# Editing a nanobody against a Sistotremastrum DRBM domain-containing protein

Target, a DRBM domain-containing protein from Sistotremastrum: MDRLKTAIKEYTFSTSRNYLDQVNELAQQKQIDLTWGESRNGPNHDVVWQAWPIVAGKAYPDYNRAGKNIQEAKRNSAQEMISIQGTETK

Starting nanobody (VHH), numbered sequentially along the chain: QVQLQESGGGLVQAGGSLTLSCAVSGLTSSIKAMGWFRQAPGKEREFVAAISSSGDSTYYTDSVKGRFTISRDNAKNTVFLQMNSLKPEDTAVYYCAALEFDVESFRVKEGAYLYWGQGTQVTVSS

The two are predicted to dock like this:
């Protein structure tokens, strides 16, 4: 996680592309193993998708975020990882 | 790992009051909000109230507004539900639950809560 956080701090993210794709590309560029945990919970009419980063086989649930679909959940999780001060972005 | 345990349920007459407690233990720093849900016999579990981990933001379902108050004691890692002016339709098993992020639109969604207590029965007699 520390190598990835350092890479994120040093990287200039483009506002014209979604941040999930940019985080995935950055991890690949730095040869950091990044994948995503996923879950689906709740009643069928009100399902909640959740996602969190898995870095070098270790899950980091502090970045767990939800969405109406799995892509939204991953985007929200990636946005939390990009936050310069994680306590400021809820 | 987060563990939740409810207490304070029981039998009460209509118009009466009860206070439910939820003791939180384990890795509590990851919790960003707490909620209360309830399930009446033969019905789906429904949202009752939620409170942020800071205690400065609360939300209630319409049917309990003005009657129920959610609060927390950060020193004891305990969340409370004060229930006043109880009605027979408040009869249910009450569950506390914990949320690892605090986004208002997800406070009402049971699927967002990853940790649950075993429930405590509240019965309101007419």

All structures and outcomes here are computed predictions, not measurements.

## E100L + K109L + G111N

With E100L + K109L + G111N, all in CDR3, the mutant is expected to be a weaker binder than the starting design and cannot be placed reliably on the target. The edits remove K109's salt bridge to target D46 and add a side chain at G111, whose backbone hydrogen-bonds to target Q50. Either could matter, while E100 only grazes the target.

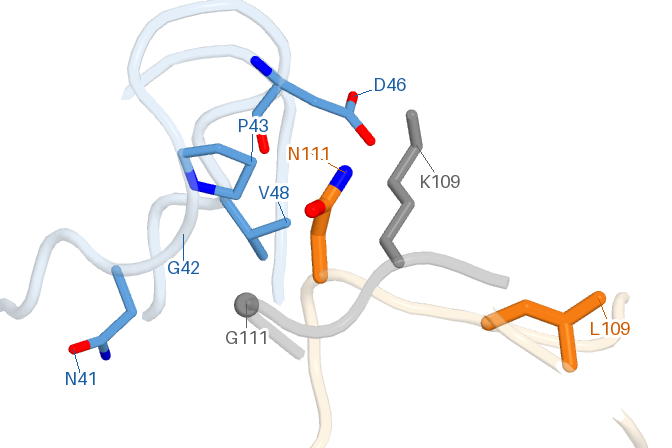
G111N and K109L overlaid on the earlier pose near target N41, P43, D46 and V48, with old side chains gray, new ones orange and target residues blue. The close-ups each come from a single predicted structure, whose polar contacts are dashed; the text counts only contacts that most of the models share.

## G111I

G111I alone is also expected to give a weaker binder, with no reliable pose. A branched side chain may crowd the target or distort the turn that brings this backbone to target Q50. The starting design remains the current lead.

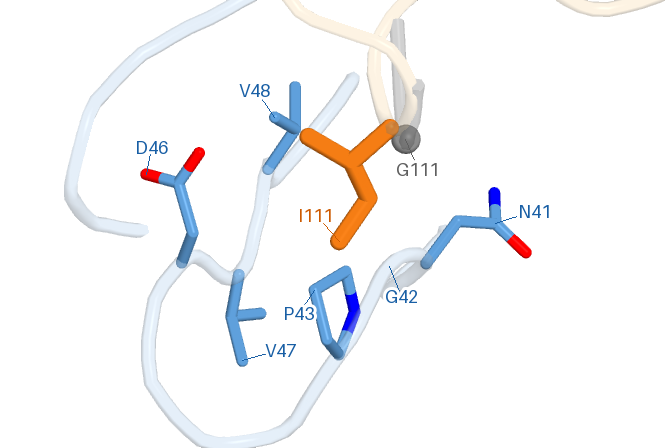
G111I overlaid on the earlier pose near target N41, P43, D46 and V48.

## E100N + F101Y + S105E

The CDR3 mutant E100N + F101Y + S105E is expected to be a stronger binder and becomes the current lead. Where E100 made glancing contact, N100 hydrogen-bonds to the backbone of target P61 and N64. Y101 keeps the phenylalanine's packing against target R65 and A66 and adds a hydrogen bond to the A66 backbone. Position 105, previously out of steady contact, now brushes target K68.

Elsewhere, binder G111 gains a backbone hydrogen bond to target N41, and binder L114 rests against target N64. Satisfying exposed backbone groups plausibly helps, but no edit is isolated.

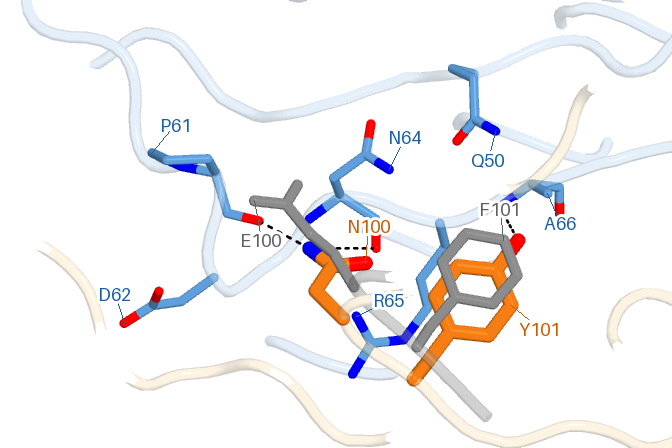
F101Y and E100N beside target P61, N64, R65 and A66.

## K109S

K109S is expected to make a much weaker binder, and no dependable pose emerges. The lysine lies against target D46 and V48 and pairs with the D46 charge. Serine is short and neutral, so losing these contacts probably explains the result in this sequence context.

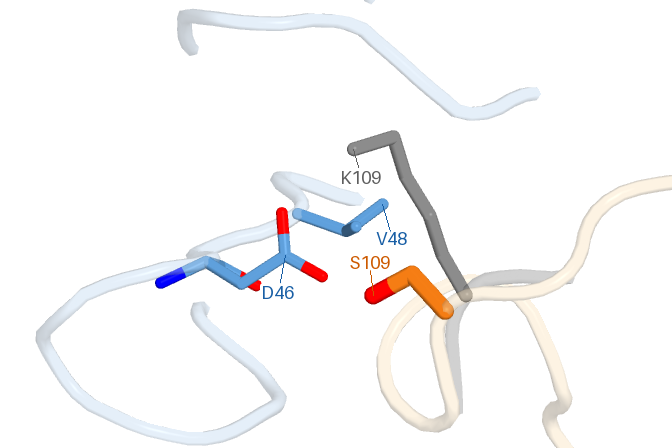
K109S overlaid on the earlier pose beside target D46 and V48.

## V108T + K109S + E110T

A stronger binder is expected from V108T + K109S + E110T, which becomes the current lead. S109 hydrogen-bonds to target D46 in place of the salt bridge. T108 newly grazes D46, and T110 exchanges the glutamate's packing against target P43 for light contact with G42, P43 and D46. Binder F106 now reaches target K68, while binder Y101 loses its packing against target A66.

The effect of K109S therefore depends on its neighbors. Removing E110 may offset the lost positive charge near the acidic D46, although the two threonines are not tested separately.

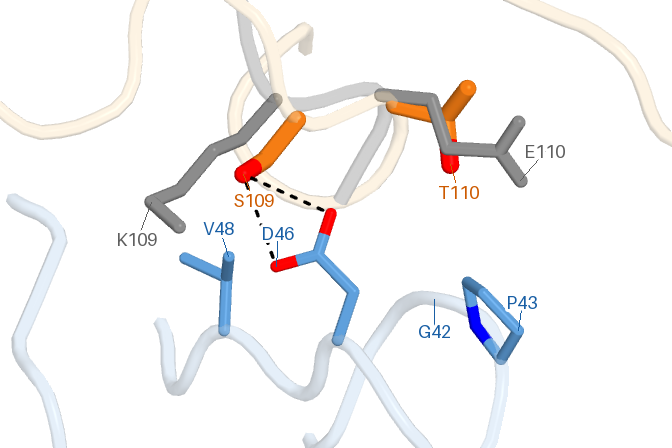
K109S and E110T beside target G42, P43, D46 and V48.

## Y101K + T110V + A112L

Y101K + T110V + A112L is expected to be a much weaker binder and has no credible pose. Lysine replaces the ring lying against target R65 with a like charge, and valine removes the hydroxyl at 110. Leucine adds bulk at A112, whose backbone hydrogen-bonds to target Q50. Any of these could contribute.

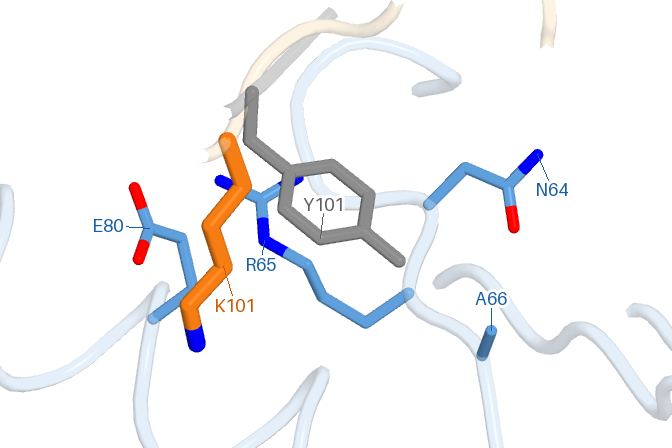
Y101K beside target N64, R65 and A66.

## S30R + Y101R + S109R

The mutant S30R + Y101R + S109R is expected to bind more weakly than the current lead. In CDR1, R30 turns a slight contact with target D62 into a salt bridge. R109 forms another with target D46 and lies against V48. R101 still contacts target R65, but brings like charges together and loses the hydrogen bond to the A66 backbone. That cost may outweigh both new salt bridges.

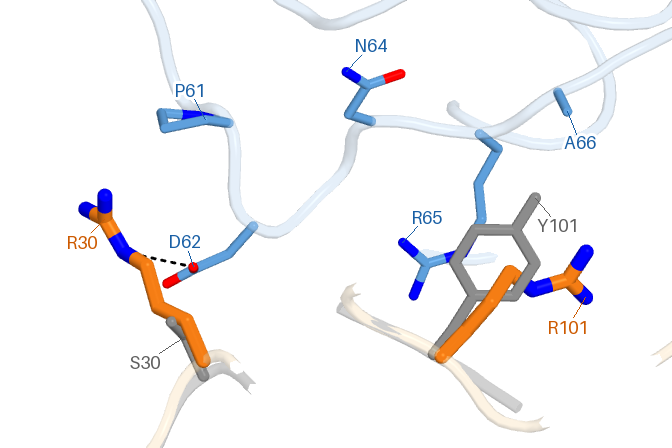
Y101R and S30R beside target D62, R65 and A66.

## S30H + N100I + L114V

For S30H + N100I + L114V, a much weaker binder is expected, with no trustworthy placement. In the current lead, N100 hydrogen-bonds to the backbone of target P61 and D62, which an isoleucine side chain cannot do. Valine shortens the side chain resting on target N64, while S30 has little contact to lose.

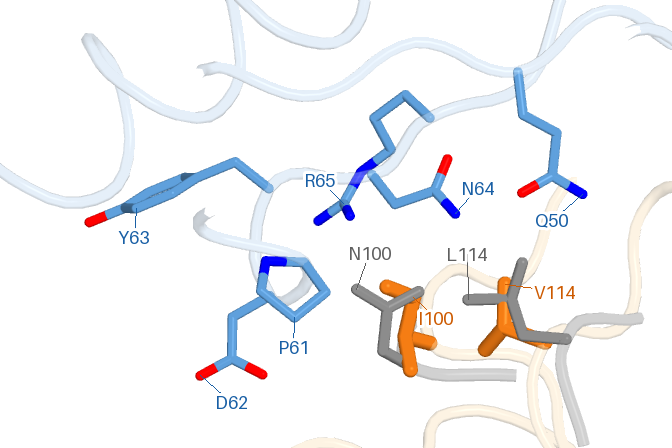
N100I and L114V beside target P61, D62 and N64.

## Y101H + G111R + A112I

Y101H + G111R + A112I is expected to be a far weaker binder, and its pose is unresolved. Histidine offers target R65 a smaller ring. The other edits enlarge two residues whose backbones hydrogen-bond to target Q50, and in G111's case also to N41. Crowding at these strand residues is a plausible cause.

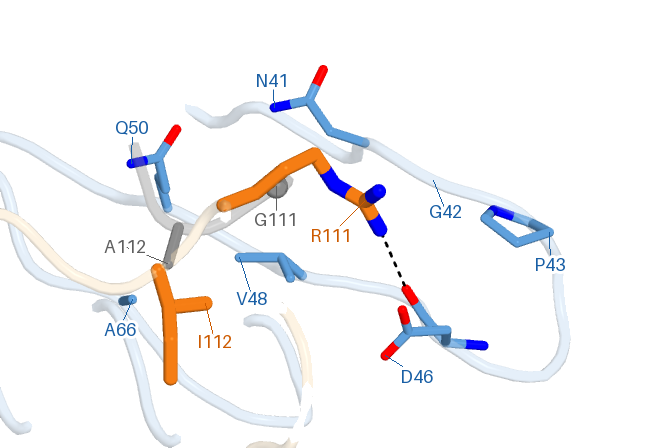
G111R and A112I beside target N41, V48 and Q50.

## F106W + G111H + A112S

Much weaker binding is also expected of F106W + G111H + A112S, which lacks a reliable pose. F106 sits against target V48, A66, G67 and K68, where tryptophan may be too large. The mutant also alters both residues bonded to target Q50, so the cause is ambiguous.

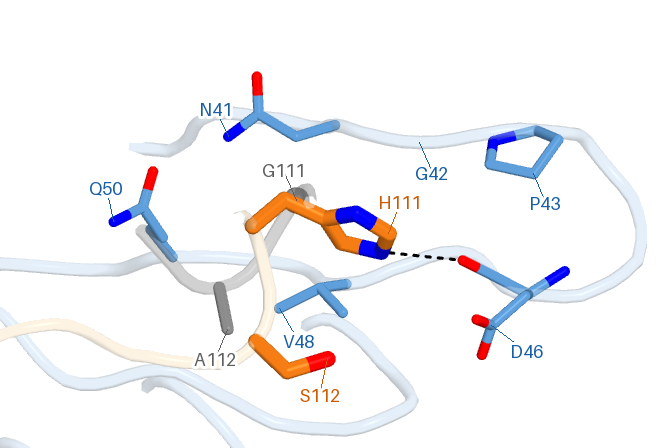
G111H and A112S beside target N41, V48 and Q50.

## E105W + S109R + L114I

E105W + S109R + L114I is expected to be a much weaker binder, though it keeps a defined pose. In the current lead, E105 forms a salt bridge with target K68. W105 gives this up to lie against target V48 and K68. R109 pairs with target D46 and also contacts V48, while I114 only skims target Q50 and N64.

Binder F106 loses contact with V48, and binder Y101 loses its hydrogen bond to target A66. The two large newcomers may be displacing the existing aromatic contacts.

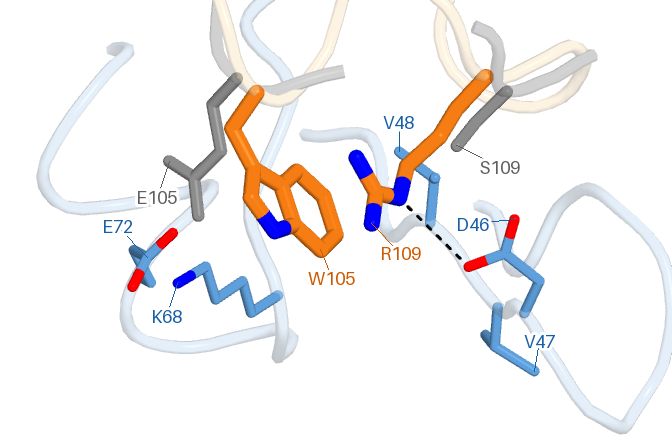
E105W and S109R beside target D46, V48, K68 and E72.

## N100W + E105S + S109N

With N100W + E105S + S109N, the expectation is a far weaker binder with no settled pose. Three polar contacts are affected together: N100 with the backbone of target P61 and D62, E105 with target K68, and S109 with target D46. Their contributions cannot be separated.

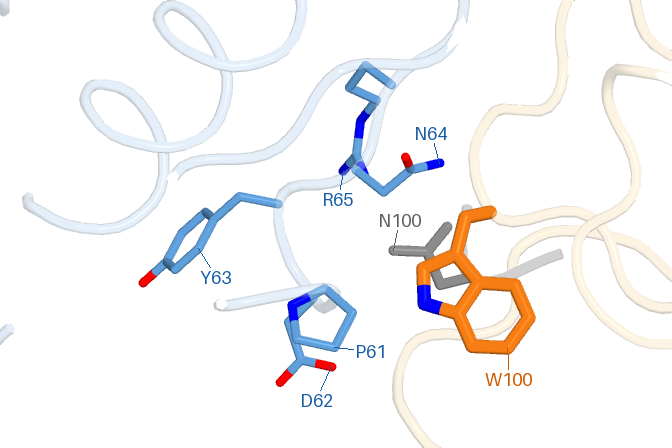
N100W overlaid on the earlier pose near target P61, D62 and N64.

## F106L

F106L alone is expected to yield a much weaker binder that cannot be docked convincingly. Leucine is hydrophobic too, but lacks the flat ring spanning target V48, A66, G67 and K68. Since glycine and alanine leave the strand surface exposed, this patch probably rewards shape as well as hydrophobicity.

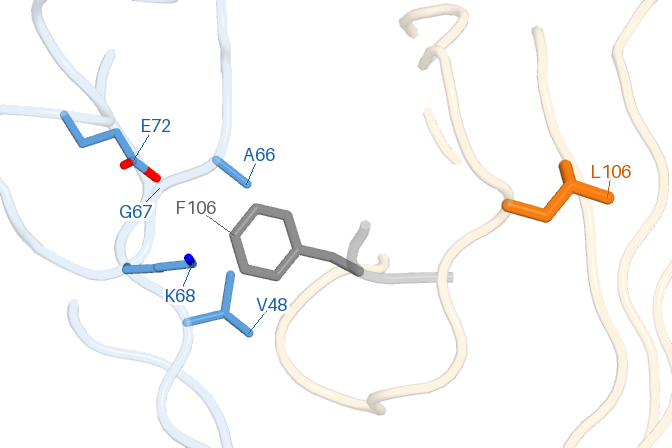
F106L overlaid on the earlier pose near target V48, A66, G67 and K68.

## N100G + T110S + G111H

The mutant N100G + T110S + G111H is expected to be a much weaker binder, again without a dependable pose. Glycine removes the amide facing the target's P61 loop, and histidine adds bulk near target N41 and Q50. T110S trims only a light contact and seems the least likely cause.

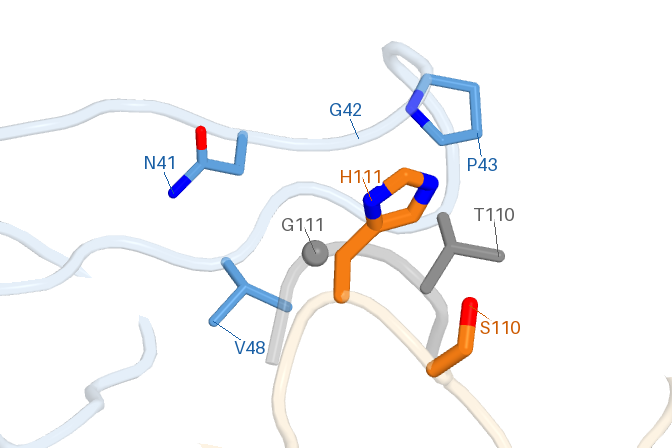
G111H and T110S beside target N41, G42, P43 and V48.

## N100D + E105K + L114N

A far weaker binder is expected from N100D + E105K + L114N, whose placement is uncertain. Aspartate cannot donate hydrogen bonds to backbone carbonyls and brings negative charge near target D62. K105 would face a like charge in target K68, and N114 replaces the nonpolar side chain against target N64. All three may contribute.

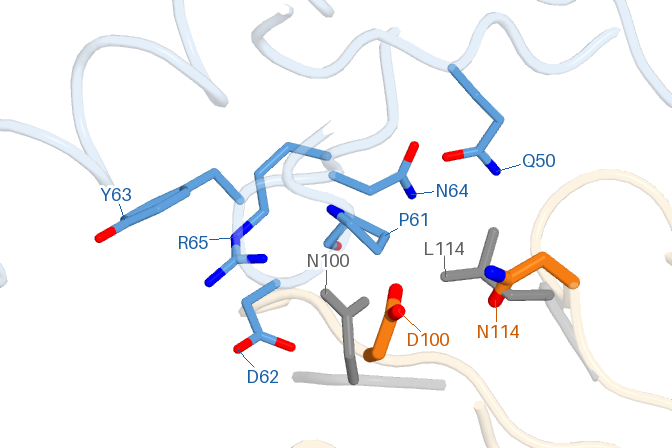
N100D and L114N overlaid on the earlier pose near target P61, D62 and N64.

## N100R + F106W + G111L

N100R + F106W + G111L is expected to bind much more weakly and finds no credible pose. Each edit enlarges a residue already in close contact, near target P61, V48 and N41 respectively. Crowding is plausible, but cannot be assigned to one position.

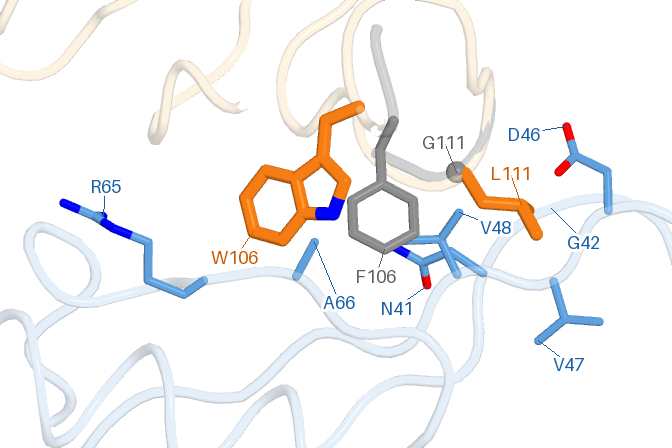
F106W and G111L overlaid on the earlier pose near target N41, V48 and A66.

## Y101W

On its own, Y101W is expected to produce a much weaker binder with no reliable placement. Tryptophan is larger than tyrosine and lacks the hydroxyl that can reach the target A66 backbone. The starting design holds a pose with phenylalanine here, so poor fit against target R65 may matter more than the missing hydroxyl.

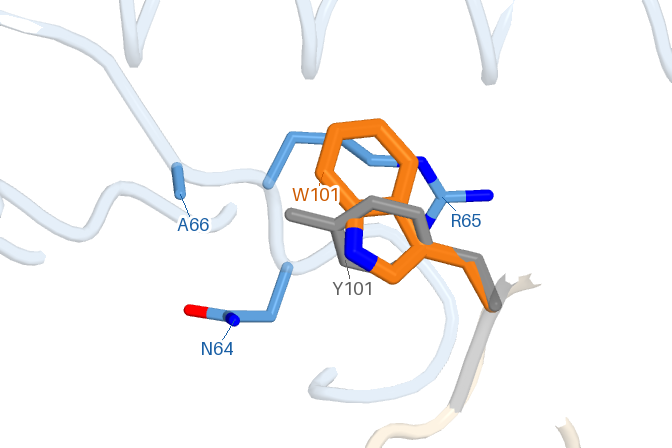
Y101W overlaid on the earlier pose near target N64, R65 and A66.

## V103Y

V103Y, in CDR3, is expected to be a much stronger binder and becomes the current lead. V103 has no steady target contact, whereas Y103 lies against target A66 and hydrogen-bonds to its backbone. Binder Y101 gives up its own bond to A66, N100 shifts from the backbone of target P61 and D62 to that of N64, and E105 settles against target K68. The gain probably comes from covering A66 with a second tyrosine while Y101 stays against R65.

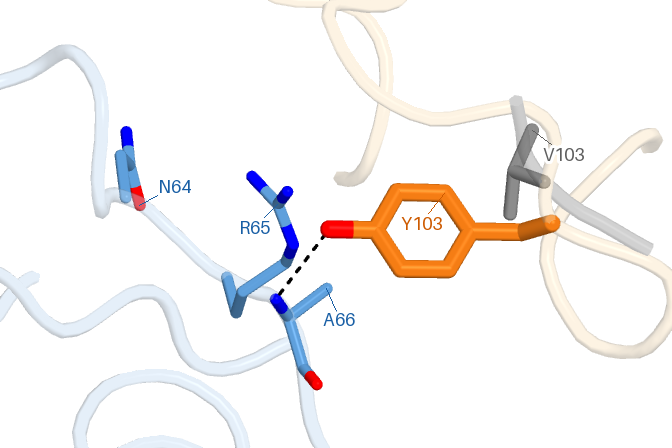
V103Y beside target N64, R65 and A66.

## F106W + S109L + A112Q

Compared with the current lead, F106W + S109L + A112Q is expected to be a far weaker binder, and its pose is unresolved. Leucine cannot keep the hydrogen bond to target D46, tryptophan enlarges the ring against target V48 and G67, and glutamine adds length where A112 grazes target V48 and Q50. No single edit can be blamed.

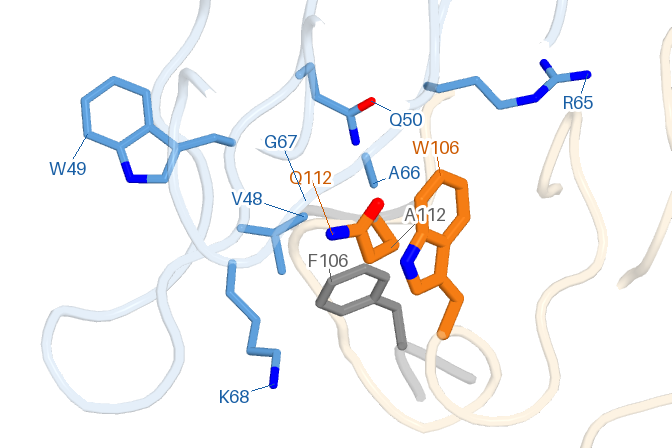
F106W and A112Q overlaid on the earlier pose near target V48, Q50, A66 and G67.

## The best design

The V103Y mutant is the best design overall and is expected to be a much stronger binder than the start. It carries E100N + F101Y + V103Y + S105E + V108T + K109S + E110T. Its interface is predicted with confidence and comes mostly from CDR3, with framework E44 also contacting and hydrogen-bonding to target H45.

Final sequence: QVQLQESGGGLVQAGGSLTLSCAVSGLTSSIKAMGWFRQAPGKEREFVAAISSSGDSTYYTDSVKGRFTISRDNAKNTVFLQMNSLKPEDTAVYYCAALNYDYEEFRTSTGAYLYWGQGTQVTVSS

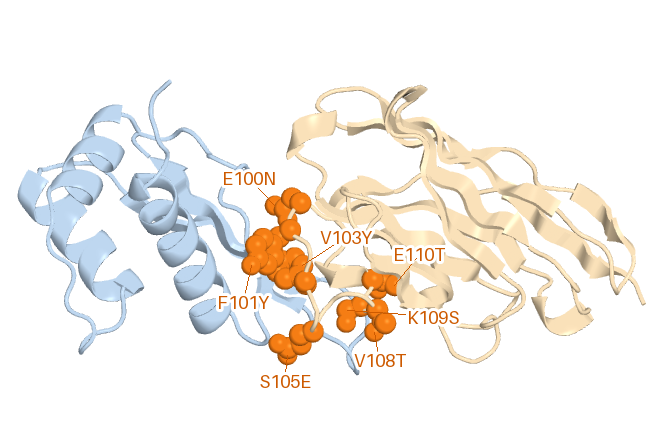
The whole final complex, with the target pale blue, the binder pale orange and side chains that differ from the start as orange spheres.

## What this target wants

The predictions favor aromatic rings of the right size along the target's R65–G67 strand: tyrosine at binder 101 against R65, tyrosine at 103 against A66, and phenylalanine at 106 across V48 and A66–K68. They also favor glycine at binder 111, whose backbone bonds to target N41 and Q50. Single edits support each of these choices.

Evidence for the polar contacts comes from combined edits. It favors binder N100 against the target backbone at N64, and binder E105 paired with target K68 despite the nearby acidic E72. Binder S109 suits target D46 when flanked by T108 and T110, but not between the original valine and glutamate.

The predictions argue against adding a side chain at binder 111, leucine at 106 and tryptophan at 101. Less directly, they disfavor tryptophan at 106, positive charge at 101 or 105, and bulk at 112. New salt bridges do not ensure better predicted binding when the aromatic contacts are disturbed.